The target was an SH3b domain-containing protein, possibly represented here by only part of its full chain. Its site combined a largely hydrophobic N-terminal helix, neighbouring strands, and more polar loops.

Target sequence: MISELMLKNFRKSSINFKTKIKLNLREKPDINSLKLKSIPEGKIVKLKCVDGIWAEVESNYDKGWLLYKYLERLSNAKNNSNDTIKNRKKNYIGNIRTNGLSLELRNDRTLESKVITTIPDGFKVEVCYSVGKWARVNINKNEKRYSGYVYNQYIEEHLSL

Starting 86-residue minibinder: NNDEEMQRALDLDMLNQSFQLLLAAEKEYAFMLKNPDKVSAKKIKEAGELTDSVRRKVKAQTFILRLYLVYDPKRIRYFLKEDYHQ

Structure prediction before any mutation:
Amino acid sequence: MISELMLKNFRKSSINFKTKIKLNLREKPDINSLKLKSIPEGKIVKLKCVDGIWAEVESNYDKGWLLYKYLERLSNAKNNSNDTIKNRKKNYIGNIRTNGLSLELRNDRTLESKVITTIPDGFKVEVCYSVGKWARVNINKNEKRYSGYVYNQYIEEHLSL
Amino acid sequence: NNDEEMQRALDLDMLNQSFQLLLAAEKEYAFMLKNPDKVSAKKIKEAGELTDSVRRKVKAQTFILRLYLVYDPKRIRYFLKEDYHQ
Repeated sequence: MISELMLKNFRKSSINFKTKIKLNLREKPDINSLKLKSIPEGKIVKLKCVDGIWAEVESNYDKGWLLYKYLERLSNAKNNSNDTIKNRKKNYIGNIRTNGLSLELRNDRTLESKVITTIPDGFKVEVCYSVGKWARVNINKNEKRYSGYVYNQYIEEHLSL
Repeated sequence: NNDEEMQRALDLDMLNQSFQLLLAAEKEYAFMLKNPDKVSAKKIKEAGELTDSVRRKVKAQTFILRLYLVYDPKRIRYFLKEDYHQ
């Protein structure tokens, strides 16, 4: 039931923050608890747990609780571990490939979500990003711009330029 | 903007993966607790620690997504349904 892939993905995933100011690292999620040390501004910490307004963090050899409001989320999008994506600050262009069928553009990453519009086979799409089997795309259709999700497998990417 | 949307989508996918692991870990741990003669004490302890670790991460991931979804009530309702019905 537990797969090696599930464990690998769990261990690989992380939520990282940068401290916005100098902070007191506390033993417990309580302002009256023991101050373990001061953490300087700009320190990168990994989120382990939360309790109310407190975030339990880990950085090298330091573990403890910081007030969440003073933490700035670091984006995993730039640091995605696979990453040729790091060189892509901009959207890219592809075409829908469905062997003649129209493709449903959805408002969320599930087949139960609302269909925003349909995209004809061969239609040009601007791909913003992909997560799992879904791609976030922009299209222009009938002089209107639509954005939504389609399965990646239906997008043929233009690799030139 | 695209960067914020991408981060929210990645966070939701990461939560879904962690939640699937949690369901599997809880099921295995419960089996071990009901059948202690079939599993070493060391393995039972390790399963409990894994389950606790995954549960804590799911809680943290849920908190992060609540912050993003506060500006999208439709997604907040969808998210809570996934959390408590699967």

The binder met the site mainly through two helices. All structures and effects of sequence changes were computed predictions rather than measurements. Each mutant was compared with the reference, the best design up to that point.

The first mutant was D11W/F63Q. Binder D11, in helix 1, had formed a salt bridge with target R73, while F63, in helix 2, lay against target V50 and Y68. The pair was predicted to be very harmful and was dropped. No reliable complex emerged. Losing the charge pair, the aromatic packing or both could have been responsible.

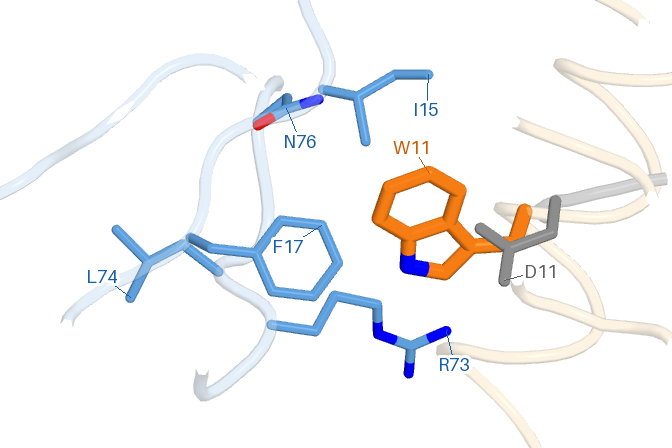
D11W, with the old side chain gray, the new one orange, and target I15, F17, R73, L74 and N76 blue. Throughout, dashed lines are the polar contacts of just the one model drawn; only those that persist from model to model count as bonds in the text.

K57F replaced a helix 2 lysine that touched target F10 and hydrogen-bonded to its backbone and to S13. Predicted to be helpful, it entered the reference. The phenylalanine rested against target F10, S13 and I15, and binder M14 took over from I64 in touching I15. An aromatic ring probably suited this hydrophobic patch better than a partly buried charge.

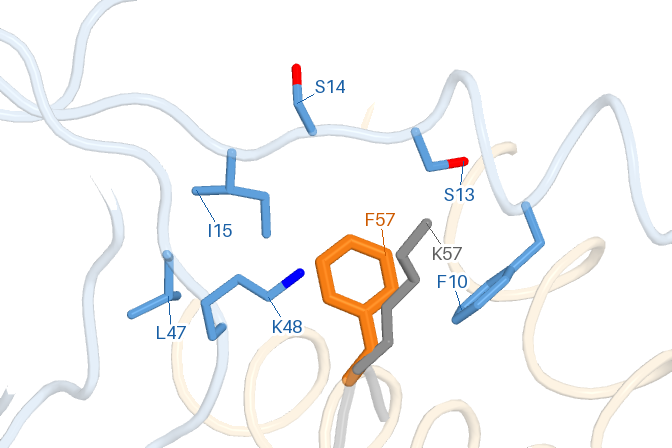
K57F among target F10, S13, S14 and I15.

In A24V/I64V, the helix 1 alanine had touched target M1, and the helix 2 isoleucine target L47 and Y68. The prediction was helpful, and both replacements were kept. In a shifted pose, V24 reached target M1, I2 and M6, while V64 met target R73. Fuller coverage of the hydrophobic N-terminus was a plausible reason, though neither replacement was tested alone.

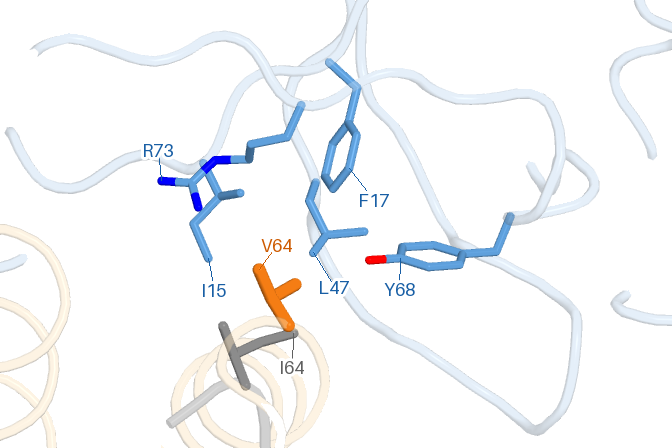
I64V near target I15, F17, L47, Y68 and R73.

S18N changed a helix 1 serine that only grazed target F10. This was predicted to be helpful and was carried forward. The binder shifted, with N18 lying against F10 and hydrogen-bonding to target S13, and binder S53 also reaching F10. The longer amide apparently spanned a gap that serine could not, outweighing some lost packing at binder M14 and V24.

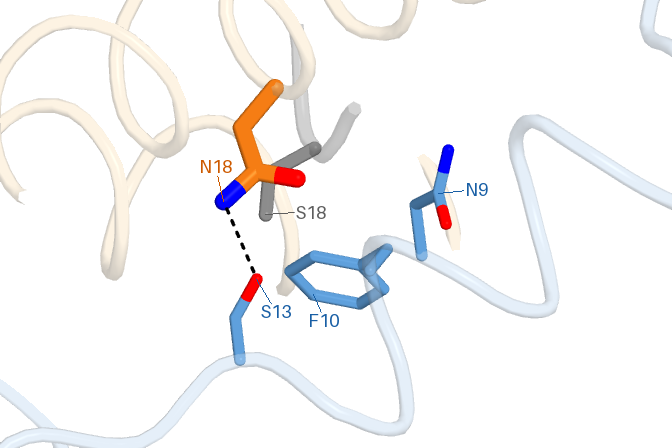
S18N beside target N9, F10 and S13.

N2W altered the start of helix 1, where the asparagine by then had no stable contact. It was computed to be harmless but no gain, so the reference stood. The pose moved, and the tryptophan merely brushed target R88 and C128, probably burying too little surface to matter.

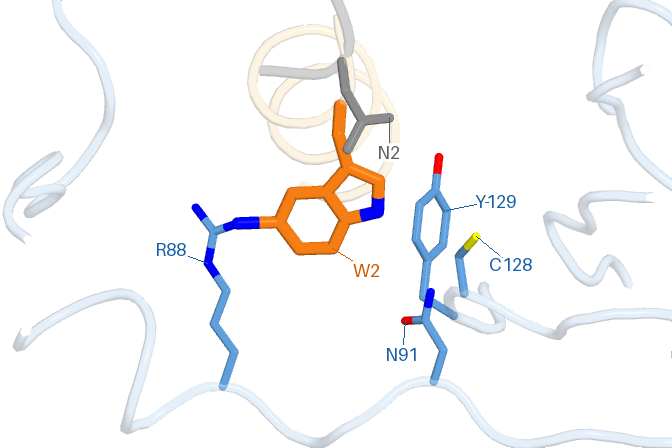
N2W with target R88, N91, C128 and Y129.

E5D shortened a helix 1 glutamate that formed a salt bridge with target R136. The predicted effect was neutral, and E5 stayed. The aspartate held no lasting contact, while binder M6 and L10 shifted onto target A77. Either the bridge contributed little or the new packing offset its loss.

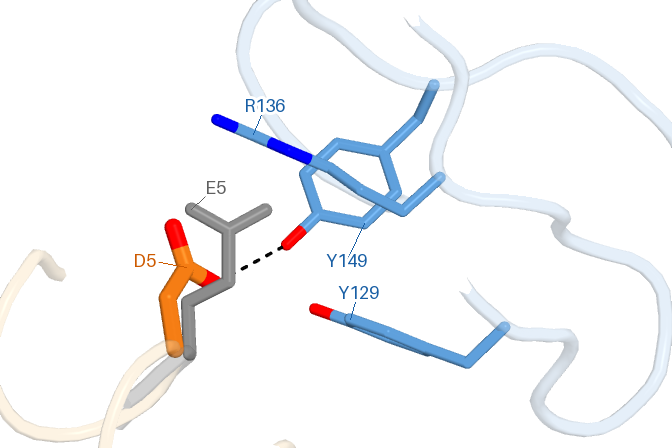
E5D with target Y129, R136 and Y149.

A9D put a charge in helix 1 where alanine had lightly touched target Y129. It was predicted to be harmless, without benefit, and was not kept. The aspartate found no steady partner in the shifted pose, so its charge presumably remained in solvent.

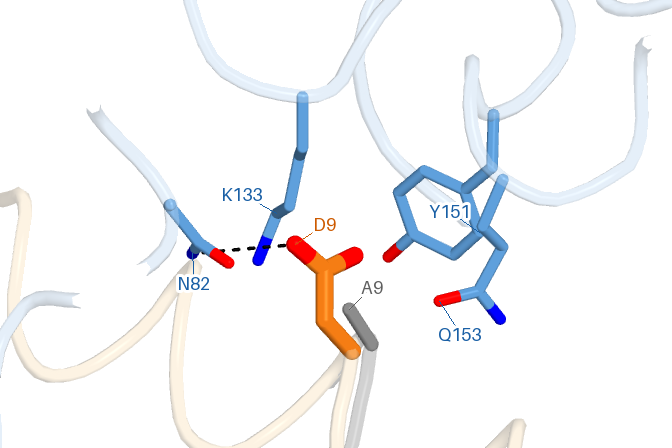
A9D with target N82, K133, Y151 and Q153.

A60L enlarged a helix 2 alanine seated against target L47, C49 and V50. The replacement was predicted to be harmful and was discarded. Leucine contacted target L47, K48 and C49, the pose moved, and binder V64 lost target R73. The helix probably lay too close to this strand to accept extra bulk.

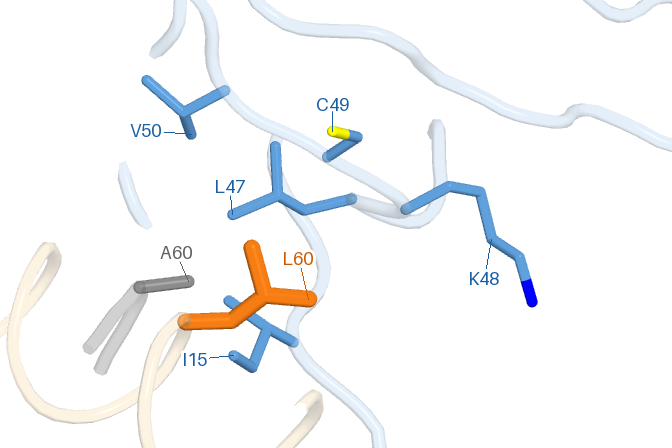
A60L beside target L47, K48, C49 and V50.

M6S/L50Y changed binder M6, in slight contact with target I85, and helix 2 residue L50, which leaned on target L7. The combination came out as severely harmful in prediction and was rejected. With no dependable pose, contacts could not explain it. Tyrosine may have crowded the target helix, but losing methionine could also have mattered.

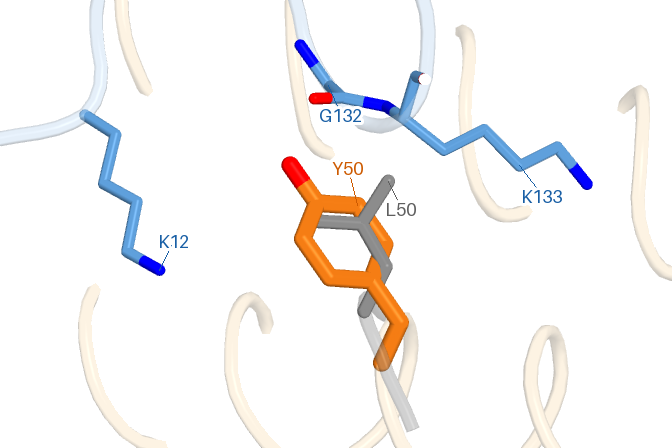
L50Y with target K12, G132 and K133, the old binder overlaid on the new pose.

Q7M replaced a helix 1 glutamine that hydrogen-bonded to the backbone of target N76. A harmful effect was predicted, so Q7 remained. Methionine settled against target S75 and A77 in an altered pose. This loop seemed to favor a polar partner for its backbone over nonpolar packing.

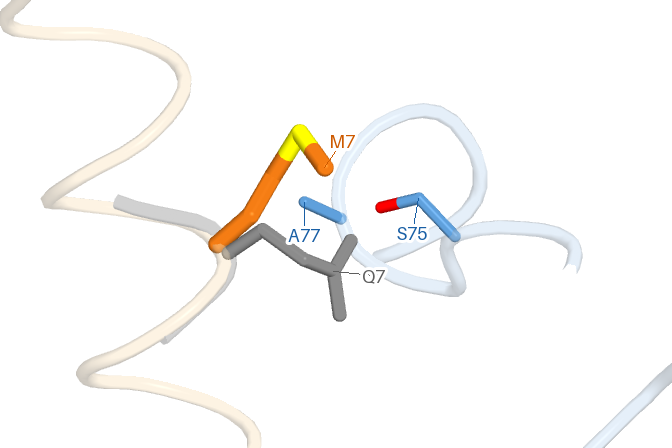
Q7M next to target S75 and A77.

In L21V/V64M, the helix 1 leucine had nestled among target I2, M6, L7 and F10, and the valine had touched target I15 and R73. This mutant was predicted to be harmful and was set aside. V21 retained only target M6, whereas M64 kept the valine's partners. As the binder moved, its E28 lost target I2 and its S53 lost target F10. Underfilling at position 21 was a likely cause, although it was not isolated.

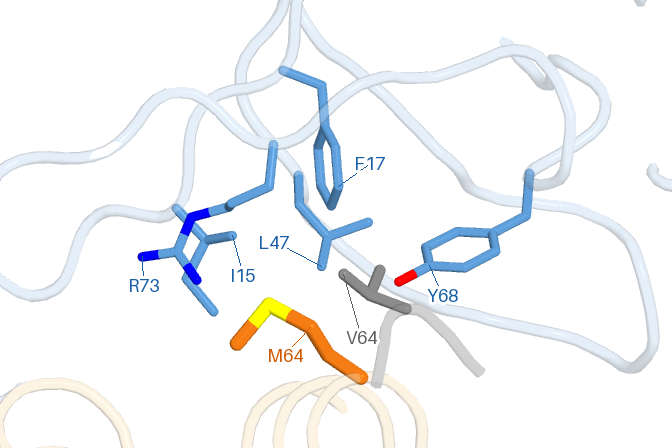
V64M among target I15, F17, L47, Y68 and R73.

M6E placed an acid in helix 1 where binder methionine had skimmed target I85. The prediction was harmful, and the reference was retained. Glutamate skimmed I85 much as before, and binder L10 gained target A77, so the contacts offered no clear explanation.

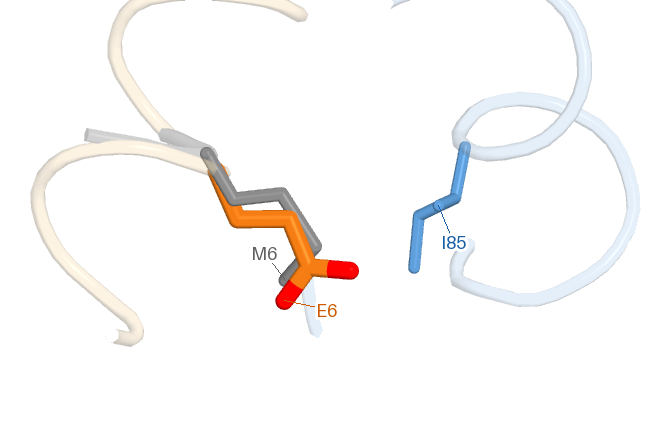
Binder M6E near target I85.

R77P changed an arginine in the binder's second strand that had no persistent target contact. It made no appreciable predicted difference and was not adopted. Proline likewise found no partner, although the pose shifted and helix 1 gained packing on target A77 and I15. The position probably lay too far outside the interface to count.

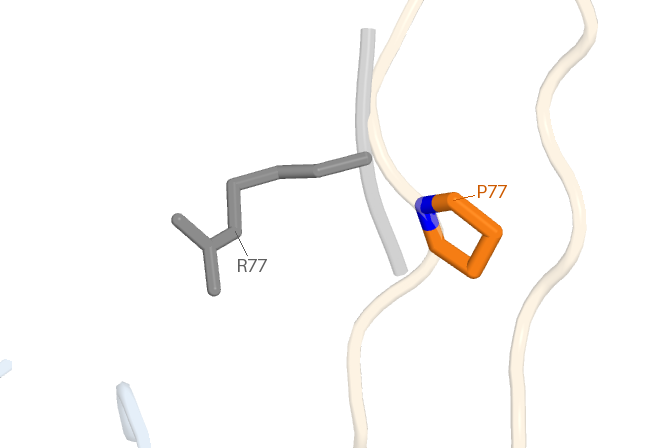
R77P, with no target residue close enough to be drawn.

M6L/V64W replaced the binder methionine at the edge of target I85 and the valine against target I15 and R73. Together they were predicted to be strongly harmful, and neither was kept. In the shifted complex, L6 met target A77 and Y129, and W64 met target F17 and R73. The large indole may have displaced helix 2, but the two effects could not be separated.

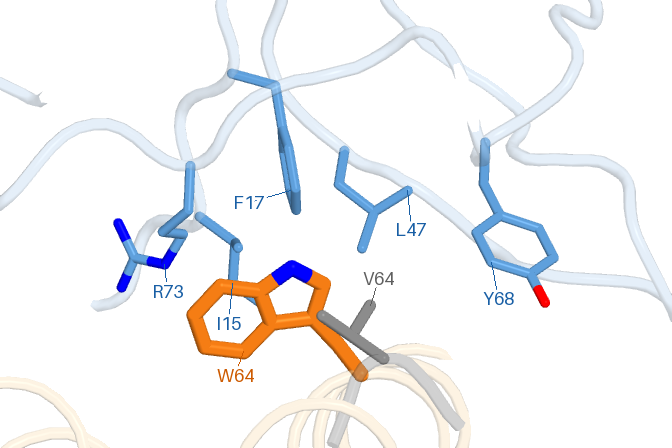
V64W among target I15, F17, L47, Y68 and R73.

A60W returned to the alanine facing target L47, C49 and V50. It was predicted to be very harmful and was dropped. No credible pose was obtained. Taken with the leucine result, this suggested a tight space where the penalty grew with side-chain size.

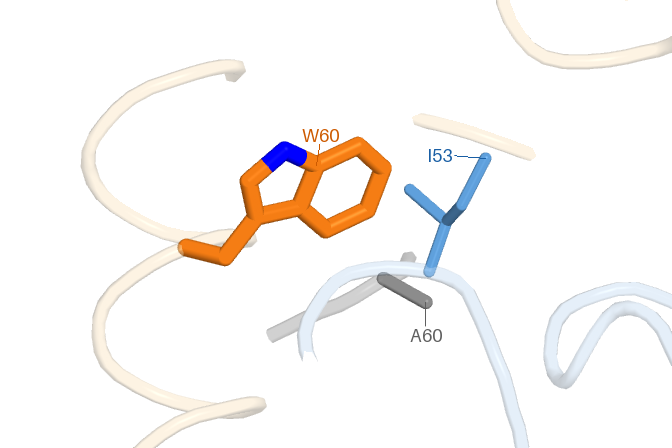
A60W with target I53, the old binder overlaid on the new pose.

N2F put an aromatic ring in place of the unengaged asparagine near the binder's N-terminus. The modelled effect was neutral, leaving the reference unchanged. Phenylalanine made no stable contact, though binder M14 gained target I15. As with tryptophan, there seemed to be little for a ring to grip.

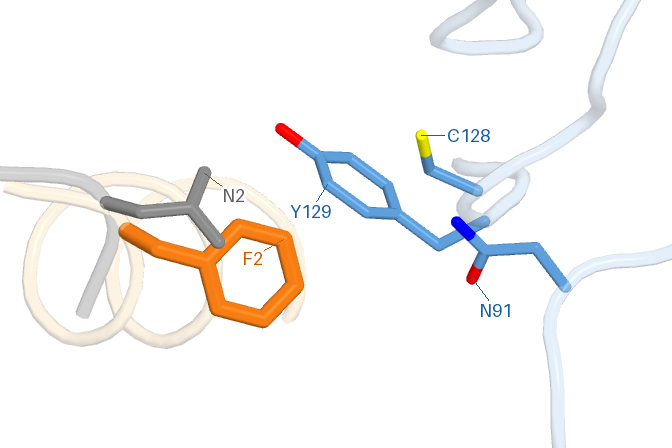
N2F with target N91, C128 and Y129.

N2V/E5A changed the same asparagine along with the glutamate paired with target R136. The pair was predicted to be harmless but no improvement, and was not carried forward. Neither new residue held a contact, while binder M6 reached target A77. This again suggested that the R136 bridge was dispensable.

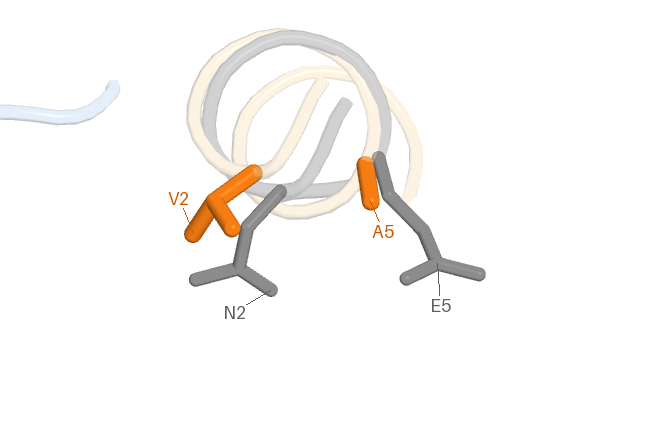
N2V/E5A, with no target residue close enough to be drawn.

M6D put a short acid in place of the binder methionine that grazed target I85. Predicted to be harmful, it was discarded. The pose shifted, and aspartate had no steady partner. Both acids had fared poorly here, perhaps because an already acidic stretch of helix tolerated more charge badly, though the contacts did not establish this.

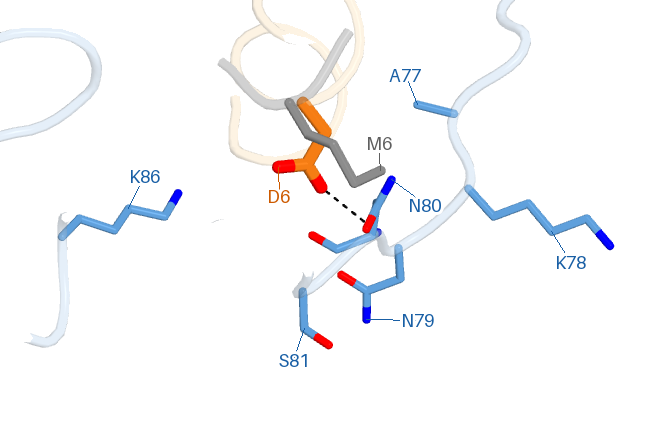
Binder M6D with target A77, K78, N79, N80, S81 and K86.

The best design overall carried S18N/A24V/K57F/I64V. It ranked far above the start, with a confidently predicted interface.

Final sequence: NNDEEMQRALDLDMLNQNFQLLLVAEKEYAFMLKNPDKVSAKKIKEAGELTDSVRRFVKAQTFVLRLYLVYDPKRIRYFLKEDYHQ

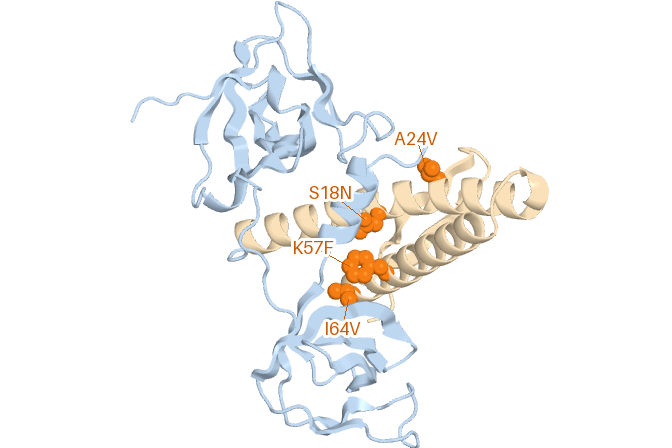
The final complex, with the target pale blue, the binder pale orange, and side chains that differ from the start as orange spheres.

The predictions favored hydrophobic coverage of the target's N-terminal region, from M1 to I15, by binder L21, V24, L50, V54 and an aromatic F57. Around this core they favored amides able to hydrogen-bond, with binder N18 reaching target S13 and Q7 the backbone of target N76. Against the target strands, the preferred design had a small A60, an aromatic F63 and a compact V64, and it retained salt bridges from binder D11 and R56 to target R73 and E56, respectively. Support was clearest at binder positions 7, 18, 57 and 60, since 11, 21, 24, 50, 63 and 64 changed only in pairs, and 54 and 56 were never varied. Binder positions 2, 5, 9 and 77 tolerated the replacements tried. The predictions argued against bulk at 60, acids at 6 and loss of the amide at 7, and more tentatively against shrinking 21, enlarging 50 or 64, or giving up D11 and F63 together.